An arginine on one helix of the target, a hydrogenase maturation protease from Ignicoccus, places a positive charge among tyrosines, alanines and leucines. The rest of the binding site includes a hydrophobic patch around a phenylalanine and a stretch rich in acidic residues. The binder is an 87-residue minibinder that meets this site with three helices and its loops. All structures and changes in binding described here are predicted, not measured.

Target sequence: MKVLAFIASSLHEQSYALLNLFEVELKDKLEEMGVKVVDASADAPTVVDLIKEANPEEIVLVGVSLSRKEPGVYVYKPKPKEVRDYYELATLARATLTGYLDISALIDGIQVFAPELLEKMIVVECVPPCKDLKEKVLEVLKAS

Starting binder sequence: HPPGWPPEEALEFLEIIVKRRAFRYASVKVVLNLIFAVVYAGEDNAPDKEEFYEEVIKILEKHAGDDEGMKEAIEVYKERLEELKNQ

This is the structural model for those sequences.
């Protein structure tokens, strides 16, 4: 089974548009592909719970970000932050439970609560205007 | 060595994390490491370490249920508390 998890945030208009893309526009196609869609617009422990209930072999995490300068759709495996001692782990955990999660904060929270999920994960990150996002997501889901 | 947290903030945060649903699905190692990390962040700044560990144990026992990682953490801090009492 494959899971598509998306982060829709009201802080970014194109991030919020992911709700319509995955739960309306692509709903039937994703069901035909056997893909479980998860709304990951929650804190990391909640998202981990939803993902683990599906018991996926592969996870595609989709979100909109301003972390890169140039517009585009970026596909990568998440890289865990280096955590050298207990103080750094506690600090990372604290940071993941405050405010709205963006894609980076959710990855950090998954590292804290369920680091084994990162090994099954591919991230599809969009820096707006996200023209190719739909096609890239479908490509990643088919290839995996 | 970064500065620690105020012990009352560490205790408050400990309760927040052990209440989380995802903690129930975590491996024993993940649960233990996270509890140890949060308690470590506050313990050096605790003026009374016996009282601090007593509060840690109370929080863990309140939320442990059947979680094996939390049960193991409770035993660790009970042992540390006993060691402090015998110094």
């Amino acid at each position: 089974m494959k899971v598509l998890a998306f982060i829709a945030s009201s802080l970014h208009e194109q991030s919020y548009a992911l709700l319509n893309l995955f739960e309306v526009e692509l709903k039937d196609k994703l069901e035909e592909m056997g893909v479980k869609v998860v709304d990951a617009s929650a804190d990391a422990p909640t998202v981990v719970d939803l993902i683990k209930e599906a018991n996926p072999e592969e996870i595609v995490l989709v979100g909109v970000s301003l972390s890169r300068k140039e517009p585009g759709v970026y596909v990568y495996k998440p890289k865990p932050k280096e955590v050298r001692d207990y103080y750094e782990l506690a600090t990372l955990a604290r940071a993941t439970l405050t405010g709205y999660l963006d894609i980076s904060a959710l990855i950090d929270g998954i590292q804290v609560f369920a680091p084994e999920l990162l090994e099954k994960m591919i991230v599809v990150e969009c820096v707006p205007p996200c023209k190719d996002l739909k096609e890239k997501v479908l490509e990643v889901l088919k290839a995996s | 060595h970064p500065p620690g947290w105020p012990p009352e903030e560490a205790l408050e945060f400990l309760e927040i994390i052990v209440k989380r649903r995802a903690f129930r699905y975590a491996s024993v190692k993940v649960v233990l490491n996270l509890i140890f990390a949060v308690v470590y962040a506050g313990e050096d700044n605790a003026p009374d370490k016996e009282e601090f560990y007593e509060e840690v144990i109370k929080i863990l026992e309140k939320h442990a249920g059947d979680d094996e990682g939390m049960k193991e953490a409770i035993e660790v801090y009970k042992e540390r508390l006993e060691e402090l009492k015998n110094q």

Each round makes one or more substitutions in the running best, initially the starting binder, and is judged against it. Substitutions always refer to the binder.

## Round 1: E9K

E9K gives a large predicted loss and is discarded. Glu9, in the binder's first helix, forms a salt bridge with target Arg94, whereas the lysine variant cannot be placed reliably on the target. Reversing the charge probably turns an attraction into a repulsion.

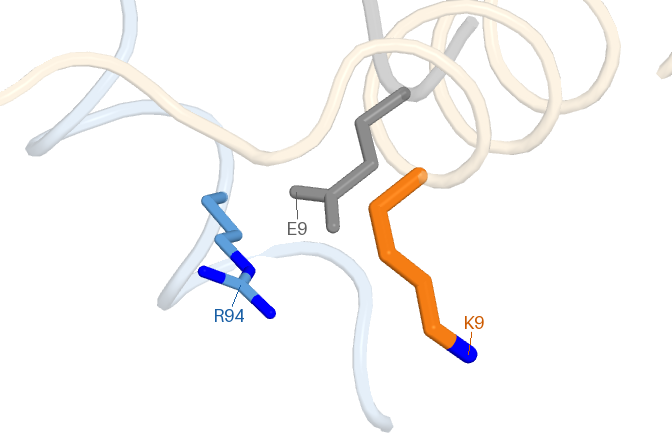
E9K beside target Arg94, with the old side chain in gray, the new one in orange and the target residue in blue. The close-ups each come from a single predicted structure, whose polar contacts are dashed; the description keeps to bonds found in a majority of the models.

## Round 2: A22M, L34F

With A22M and L34F, the modelled interface deteriorates sharply. Binder Ala22, in helix 2, lies against target Pro45 and Val48, and Leu34, in helix 3, against target Val112 and Phe113. The variant has no dependable binding mode. Either larger side chain could crowd its contacts, but their effects cannot be separated.

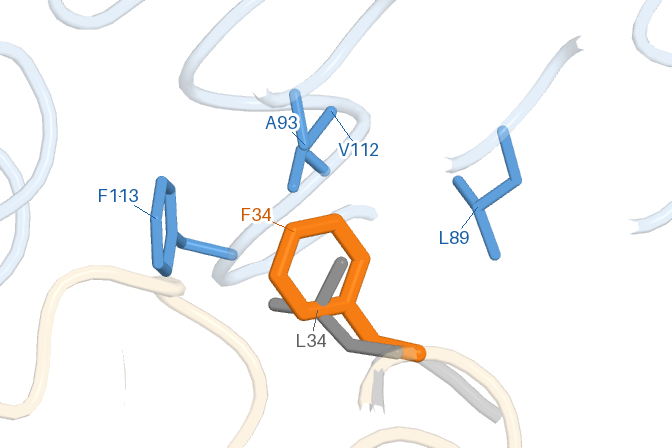
L34F, with the variant overlaid on the earlier pose, near target Leu89, Ala93, Val112 and Phe113.

## Round 3: E9I, L34F

E9I together with L34F is predicted to destabilize the complex greatly, and the binder's position becomes uncertain. Isoleucine cannot reproduce the salt bridge to target Arg94, and a rigid ring may fit poorly where leucine meets target Val112 and Phe113. Either could account for the result.

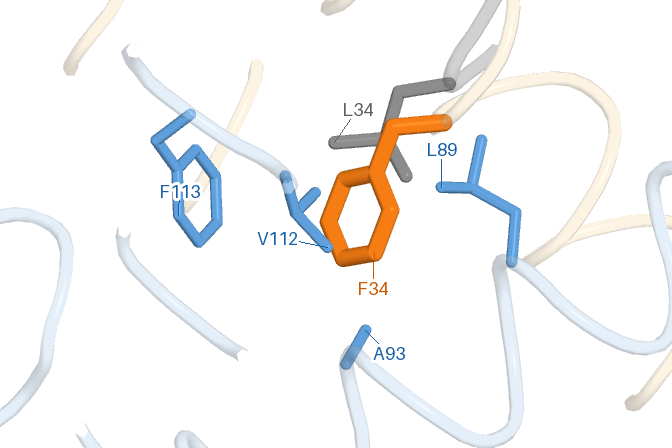
L34F among target Leu89, Ala93, Val112 and Phe113.

## Round 4: R21K, F36Y

A large predicted loss follows R21K and F36Y. Binder Arg21, in helix 2, pairs with target Asp49 and Glu53, while Phe36, in helix 3, rests on target Tyr86. Lysine may span two carboxylates less well than arginine does, but no trustworthy structure of the variant complex shows which substitution matters.

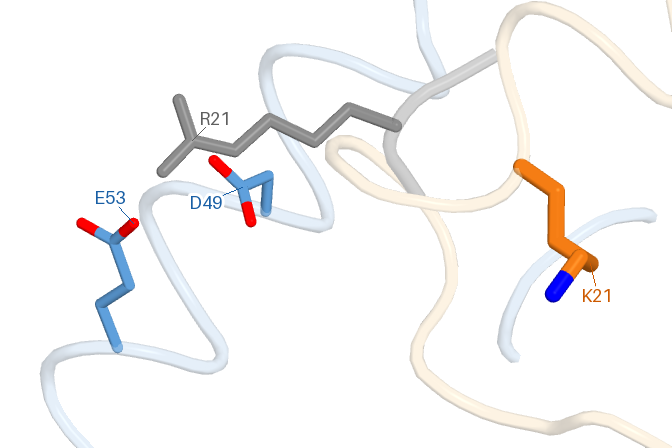
R21K, superposed on the earlier pose, with target Asp49 and Glu53.

## Round 5: P2A, F23L, A37V

The modelled interface deteriorates severely with P2A, F23L and A37V. Binder Pro2 contacts target Tyr87 from the N-terminal loop, Phe23 in helix 2 grazes target Phe113, and Ala37 in helix 3 nestles among target Tyr86, Leu89 and Ala90. The variant docks without confidence. A branched valine may be too bulky for that space, although it is not tested alone.

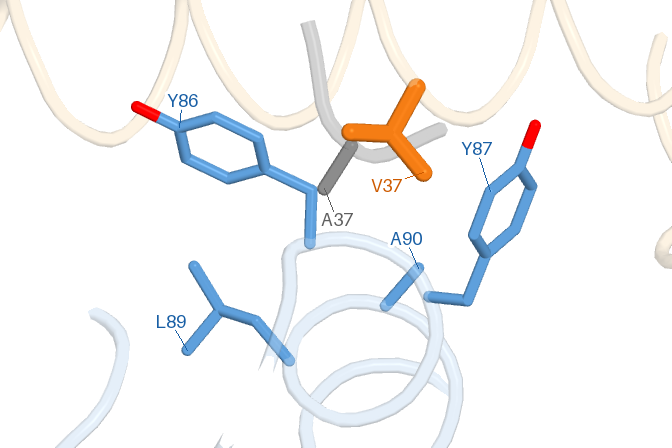
A37V with target Tyr86, Tyr87, Leu89 and Ala90.

## Round 6: E9K, V30M, A37M

Combining E9K, V30M and A37M produces a large predicted loss, so the starting binder remains the running best. The original residues contact target Arg94, Pro115 and the surface around Leu89, respectively, and no reliable arrangement emerges without them. Since E9K alone has a comparable outcome, this round says little about the two methionines in helix 3.

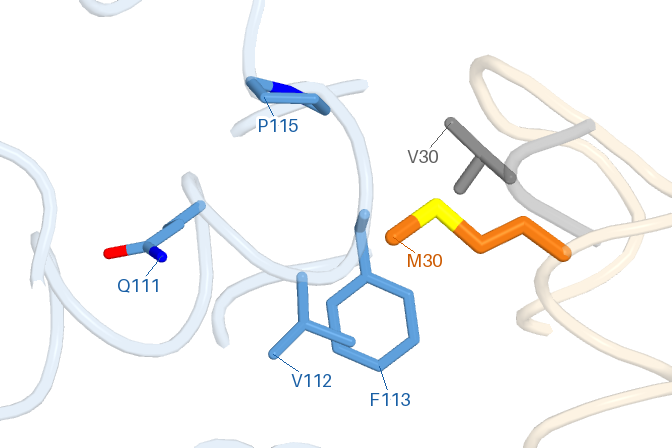
V30M near target Gln111, Val112, Phe113 and Pro115.

## Round 7: I17L, L32K, F36L

With I17L, L32K and F36L, the modelled interface improves, and all three enter the running best. In binder helix 1, Ile17 only brushes target Leu97, whereas Leu17 sits against target Phe113. Position 32 has no lasting target contact before or after, and Leu36 keeps the contact with target Tyr86. Binder Arg20 loses its packing against target Pro45. Leucine's different branching may suit the hydrophobic patch, but the gain belongs to the set.

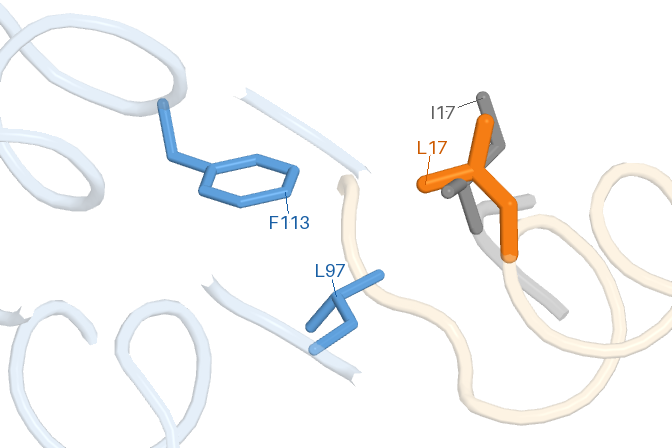
I17L with target Leu97 and Phe113.

## Round 8: P2N, F13L, K32M

P2N, F13L and K32M are together predicted to destabilize the complex and are not kept. Asn2 retains contact with target Tyr87 and adds a hydrogen bond to target Asp85. In helix 1, however, Phe13 covers target Ala93, Arg94 and Leu97, while Leu13 reaches only Arg94. Met32 makes no persistent contact, and binder Tyr40 loses target Tyr87. The reduced packing plausibly outweighs the new bond.

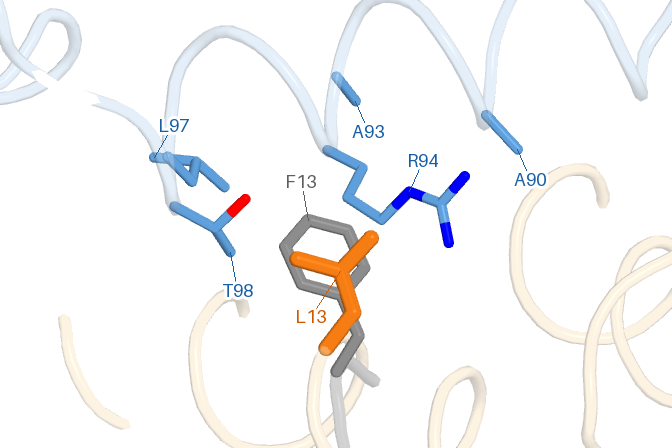
F13L beside target Ala90, Ala93, Arg94, Leu97 and Thr98.

## Round 9: W5F, F13W

W5F with F13W brings a large predicted loss. Trp5, in the binder's N-terminal loop, lies across target Tyr87, Ala90 and Arg94, next to the surface covered by binder Phe13. The variant finds no well-defined placement. Both positions stay aromatic, which suggests that ring size or shape matters for at least one of them.

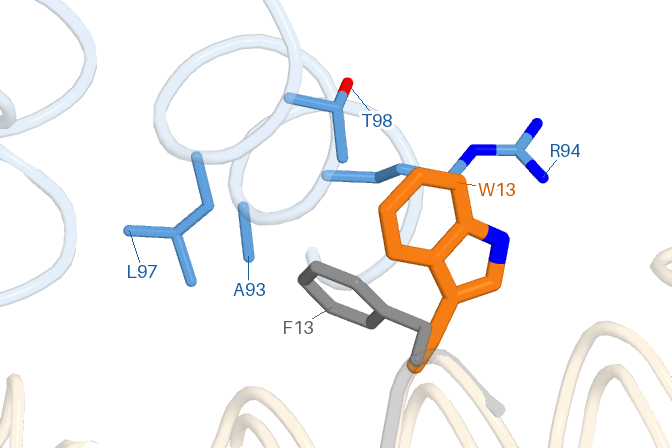
F13W, overlaid on the earlier pose, with target Ala93, Arg94, Leu97 and Thr98.

## Round 10: N33F, L34Y

After N33F and L34Y, the modelled interface deteriorates greatly. Binder Asn33 only skims target Tyr86 and Leu89, while its neighbour Leu34 fits against target Leu89, Val112 and Phe113 in the running best. Two adjacent rings may overfill this face of helix 3, though the variant's contacts cannot be assigned.

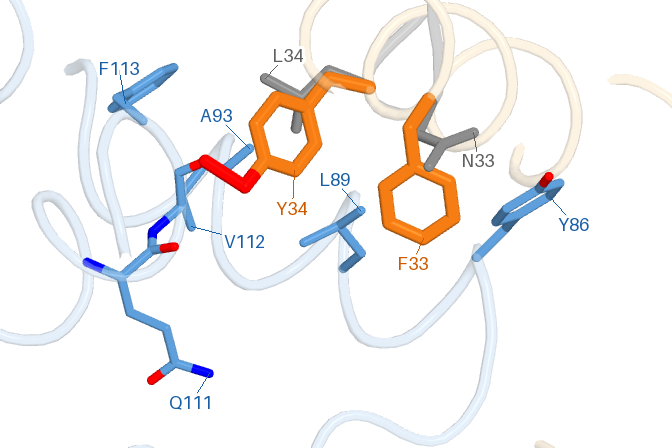
L34Y and N33F with target Tyr86, Leu89, Ala93, Gln111, Val112 and Phe113.

## Round 11: E9M, Y40R

The pair E9M and Y40R yields a predicted loss. Met9 makes only glancing contact with target Arg94 in place of the salt bridge. In binder helix 3, Tyr40 lies against target Tyr86 and Tyr87, whereas Arg40 keeps only Tyr86. The missing charge pair and the reduced aromatic packing may both contribute.

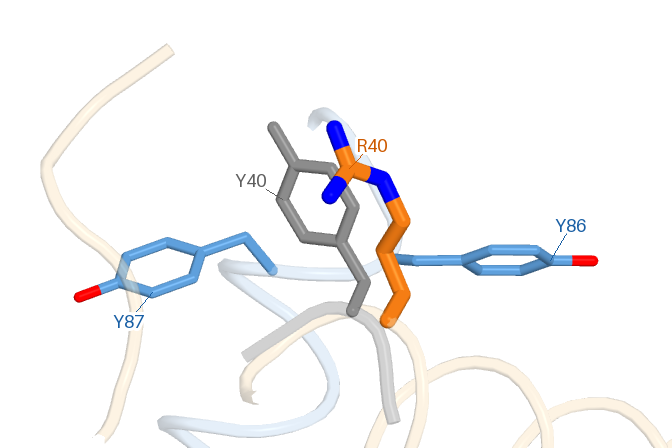
Y40R next to target Tyr86 and Tyr87.

## Round 12: L17V, R24N

L17V and R24N leave predicted binding essentially unchanged, and the running best stands. The shorter Val17 gives up target Phe113 and scarcely reaches target Leu97. In helix 2, Asn24 loses the salt bridge that Arg24 makes with target Asp49. New contacts may compensate: binder Arg20 hydrogen-bonds to target Thr46, and binder Asn33 settles against target Tyr86.

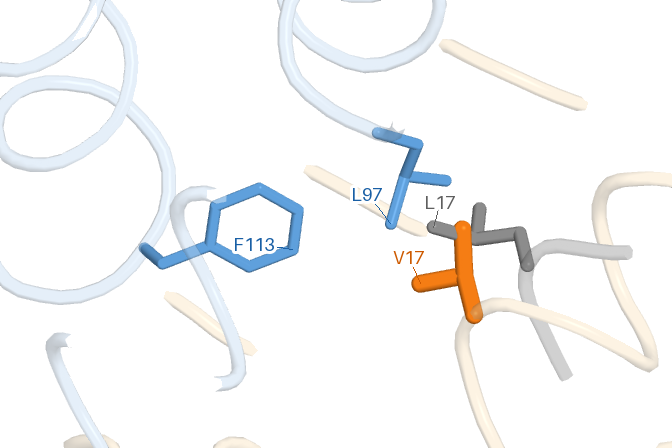
L17V with target Leu97 and Phe113.

## Round 13: N33F, L34W

N33F and L34W are predicted to destabilize the complex severely, leaving no credible docked arrangement. Tryptophan is much larger than the leucine that fits against target Leu89, Val112 and Phe113. Phenylalanine, tyrosine and tryptophan at position 34 all accompany large losses, which points to limited room, although each comes with a second substitution.

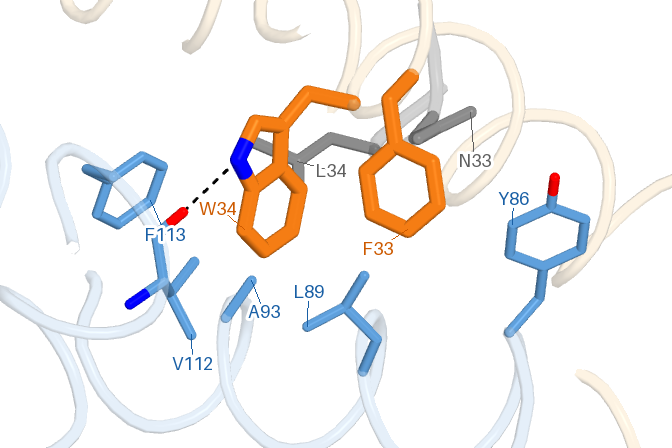
L34W and N33F near target Tyr86, Leu89, Ala93, Val112 and Phe113.

## Round 14: R24K

On its own, R24K causes a predicted loss. Lys24 still touches target Asp49 but no longer forms the salt bridge, and binder Tyr40 loses target Tyr87. Positive charge alone appears insufficient. The bridge also disappears in round 12 at no net cost, perhaps because that variant gains other contacts and this one does not.

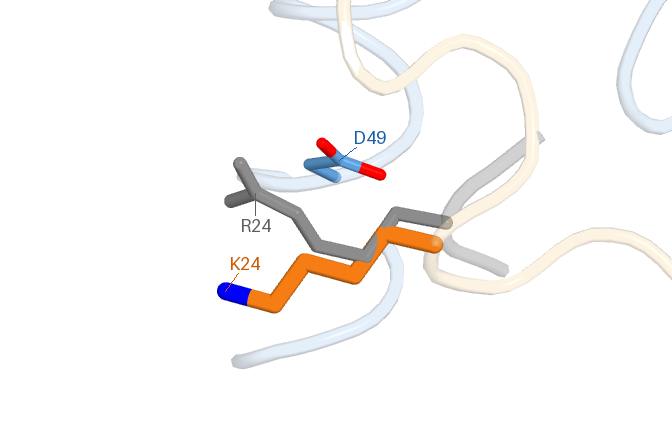
R24K beside target Asp49.

## Round 15: W5V

The modelled interface deteriorates steeply with W5V, and the binder's placement is no longer reliable. A small valine probably cannot replace the broad indole that spans target Tyr87, Ala90 and Arg94. This single substitution suggests that Trp5 is an anchor despite lying in a loop.

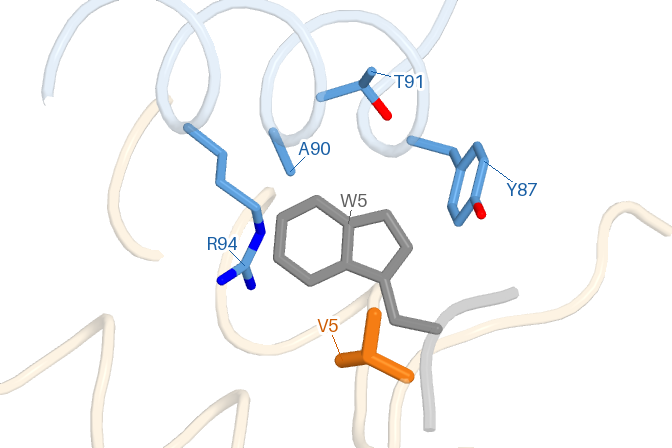
W5V with target Tyr87, Ala90, Thr91 and Arg94.

## Round 16: L36Y

L36Y is predicted to stabilize the complex and joins the running best. Both side chains lie against target Tyr86, so the contacts alone do not explain the gain, though a ring may offer a broader surface. The result hints that R21K is the costlier substitution in round 4, where Tyr36 appears in a different background.

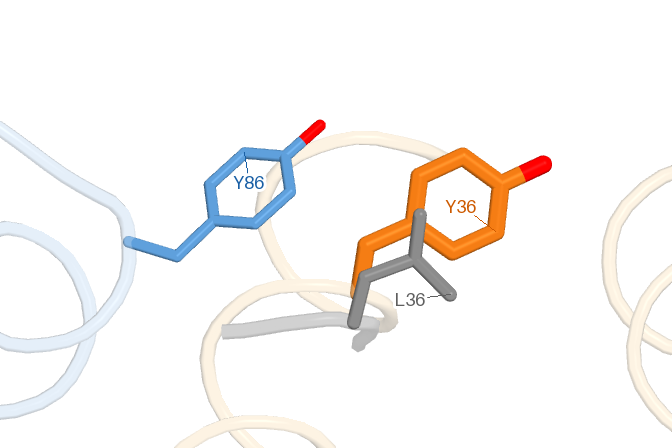
L36Y next to target Tyr86.

## Round 17: F13M, R24K, Y40Q

A predicted loss results from F13M, R24K and Y40Q. Met13 preserves the contacts with target Ala93, Arg94 and Leu97. Arg24 now bridges to both target Asp49 and Glu53, which Lys24 hardly reaches, and Gln40 keeps target Tyr86 but loses Tyr87. Elsewhere, binder Leu17 gains target Leu97, and binder Phe23 loses target Phe113. R24K is unfavorable alone in round 14, so the cost of the other two remains unclear.

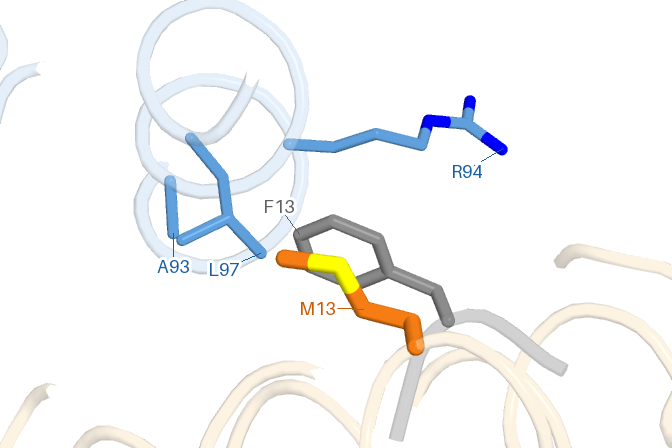
F13M with target Ala93, Arg94 and Leu97.

## Round 18: P2N, V31Q

P2N and V31Q give a large predicted gain, and both are carried forward. Pro2 has no stable target contact by this stage, whereas Asn2 hydrogen-bonds to target Asp85 and rests on target Tyr87. Position 31, in helix 3, has no lasting contact with either side chain. Binder Arg20 gains a hydrogen bond to target Thr46, while binder Arg24 loses its bridge to target Asp49 and binder Tyr25 its packing against target Asp49 and Lys52.

The asparagine amide may secure the N-terminal loop. However, P2N is also part of the losing set in round 8, and an indirect contribution from Gln31 cannot be excluded.

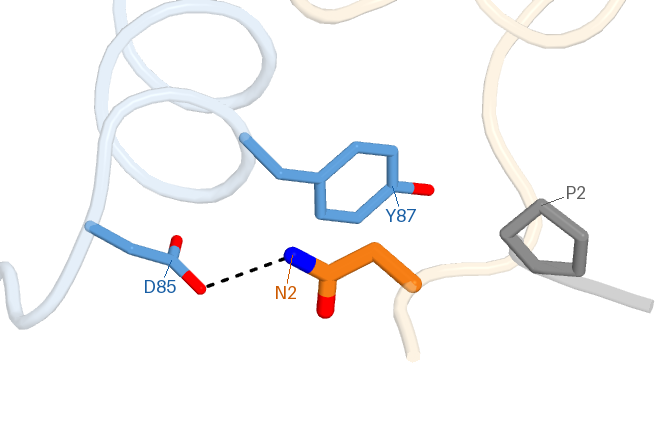
P2N, with the old binder overlaid on the new pose, beside target Asp85 and Tyr87.

## Round 19: L34T

With L34T, the modelled interface deteriorates sharply, and the substitution is dropped. Leu34 contacts target Leu89, Val112 and Phe113, while the variant has no convincing bound position. Threonine is probably too short and polar for this patch. Taken with the aromatic variants, this suggests a need for a medium-sized hydrophobic side chain.

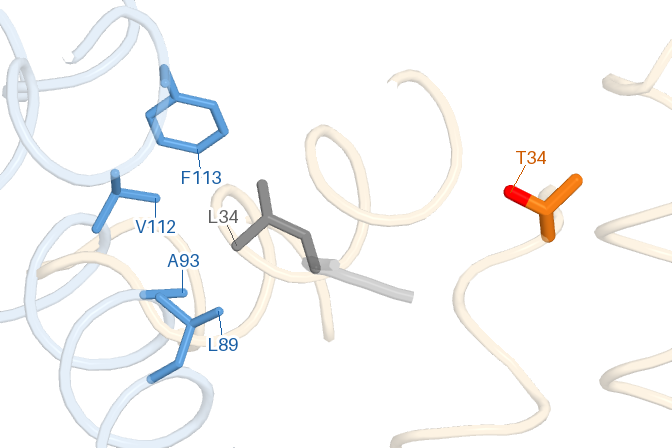
L34T, superposed on the earlier pose, with target Leu89, Ala93, Val112 and Phe113.

## The final design

The round 18 design is the best overall, with a large predicted gain over the start. It carries P2N, I17L, V31Q, L32K and F36Y, the last reached by way of leucine.

Final binder sequence: HNPGWPPEEALEFLEILVKRRAFRYASVKVQKNLIYAVVYAGEDNAPDKEEFYEEVIKILEKHAGDDEGMKEAIEVYKERLEELKNQ

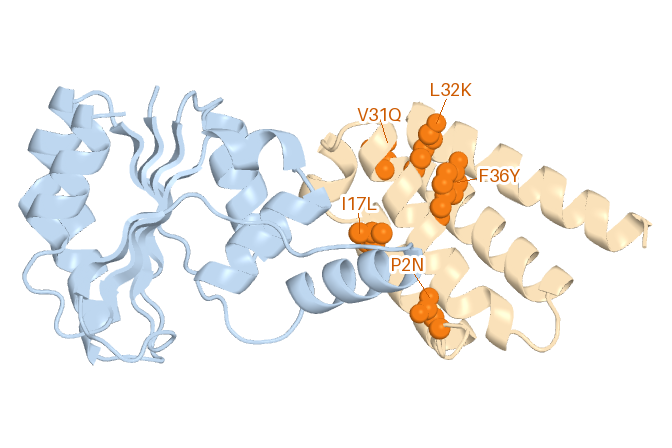
The final complex, with the target in pale blue, the binder in pale orange and side chains that differ from the start as orange spheres.

## What the target wants from a binder

Along the target helix from Tyr86 to Leu97, the predictions favor broad aromatic packing and a complementary charge. Binder Trp5 and Glu9, which both meet target Arg94, are supported by single substitutions, as is Tyr36 over leucine against target Tyr86. Phe13, Tyr40, a small Ala37 and an Asn2 that hydrogen-bonds to target Asp85 also appear favorable, but only on evidence from combined substitutions.

At the patch around target Val112 and Phe113, the predictions favor leucine at binder position 34, with Leu17, Ala22, Phe23 and Val30 completing the hydrophobic cover in the final model. Facing the acidic stretch, they favor arginine: binder Arg20 pairs with target Asp43, binder Arg21 with target Asp49, and binder Arg24 fares better than lysine in an earlier background.

The clearest changes to avoid are a positive charge at binder position 9, a small side chain at 5 and a short polar one at 34. Less conclusively, the predictions also disfavor rings at 34, added bulk at 22 or 37, and lysine in place of Arg21.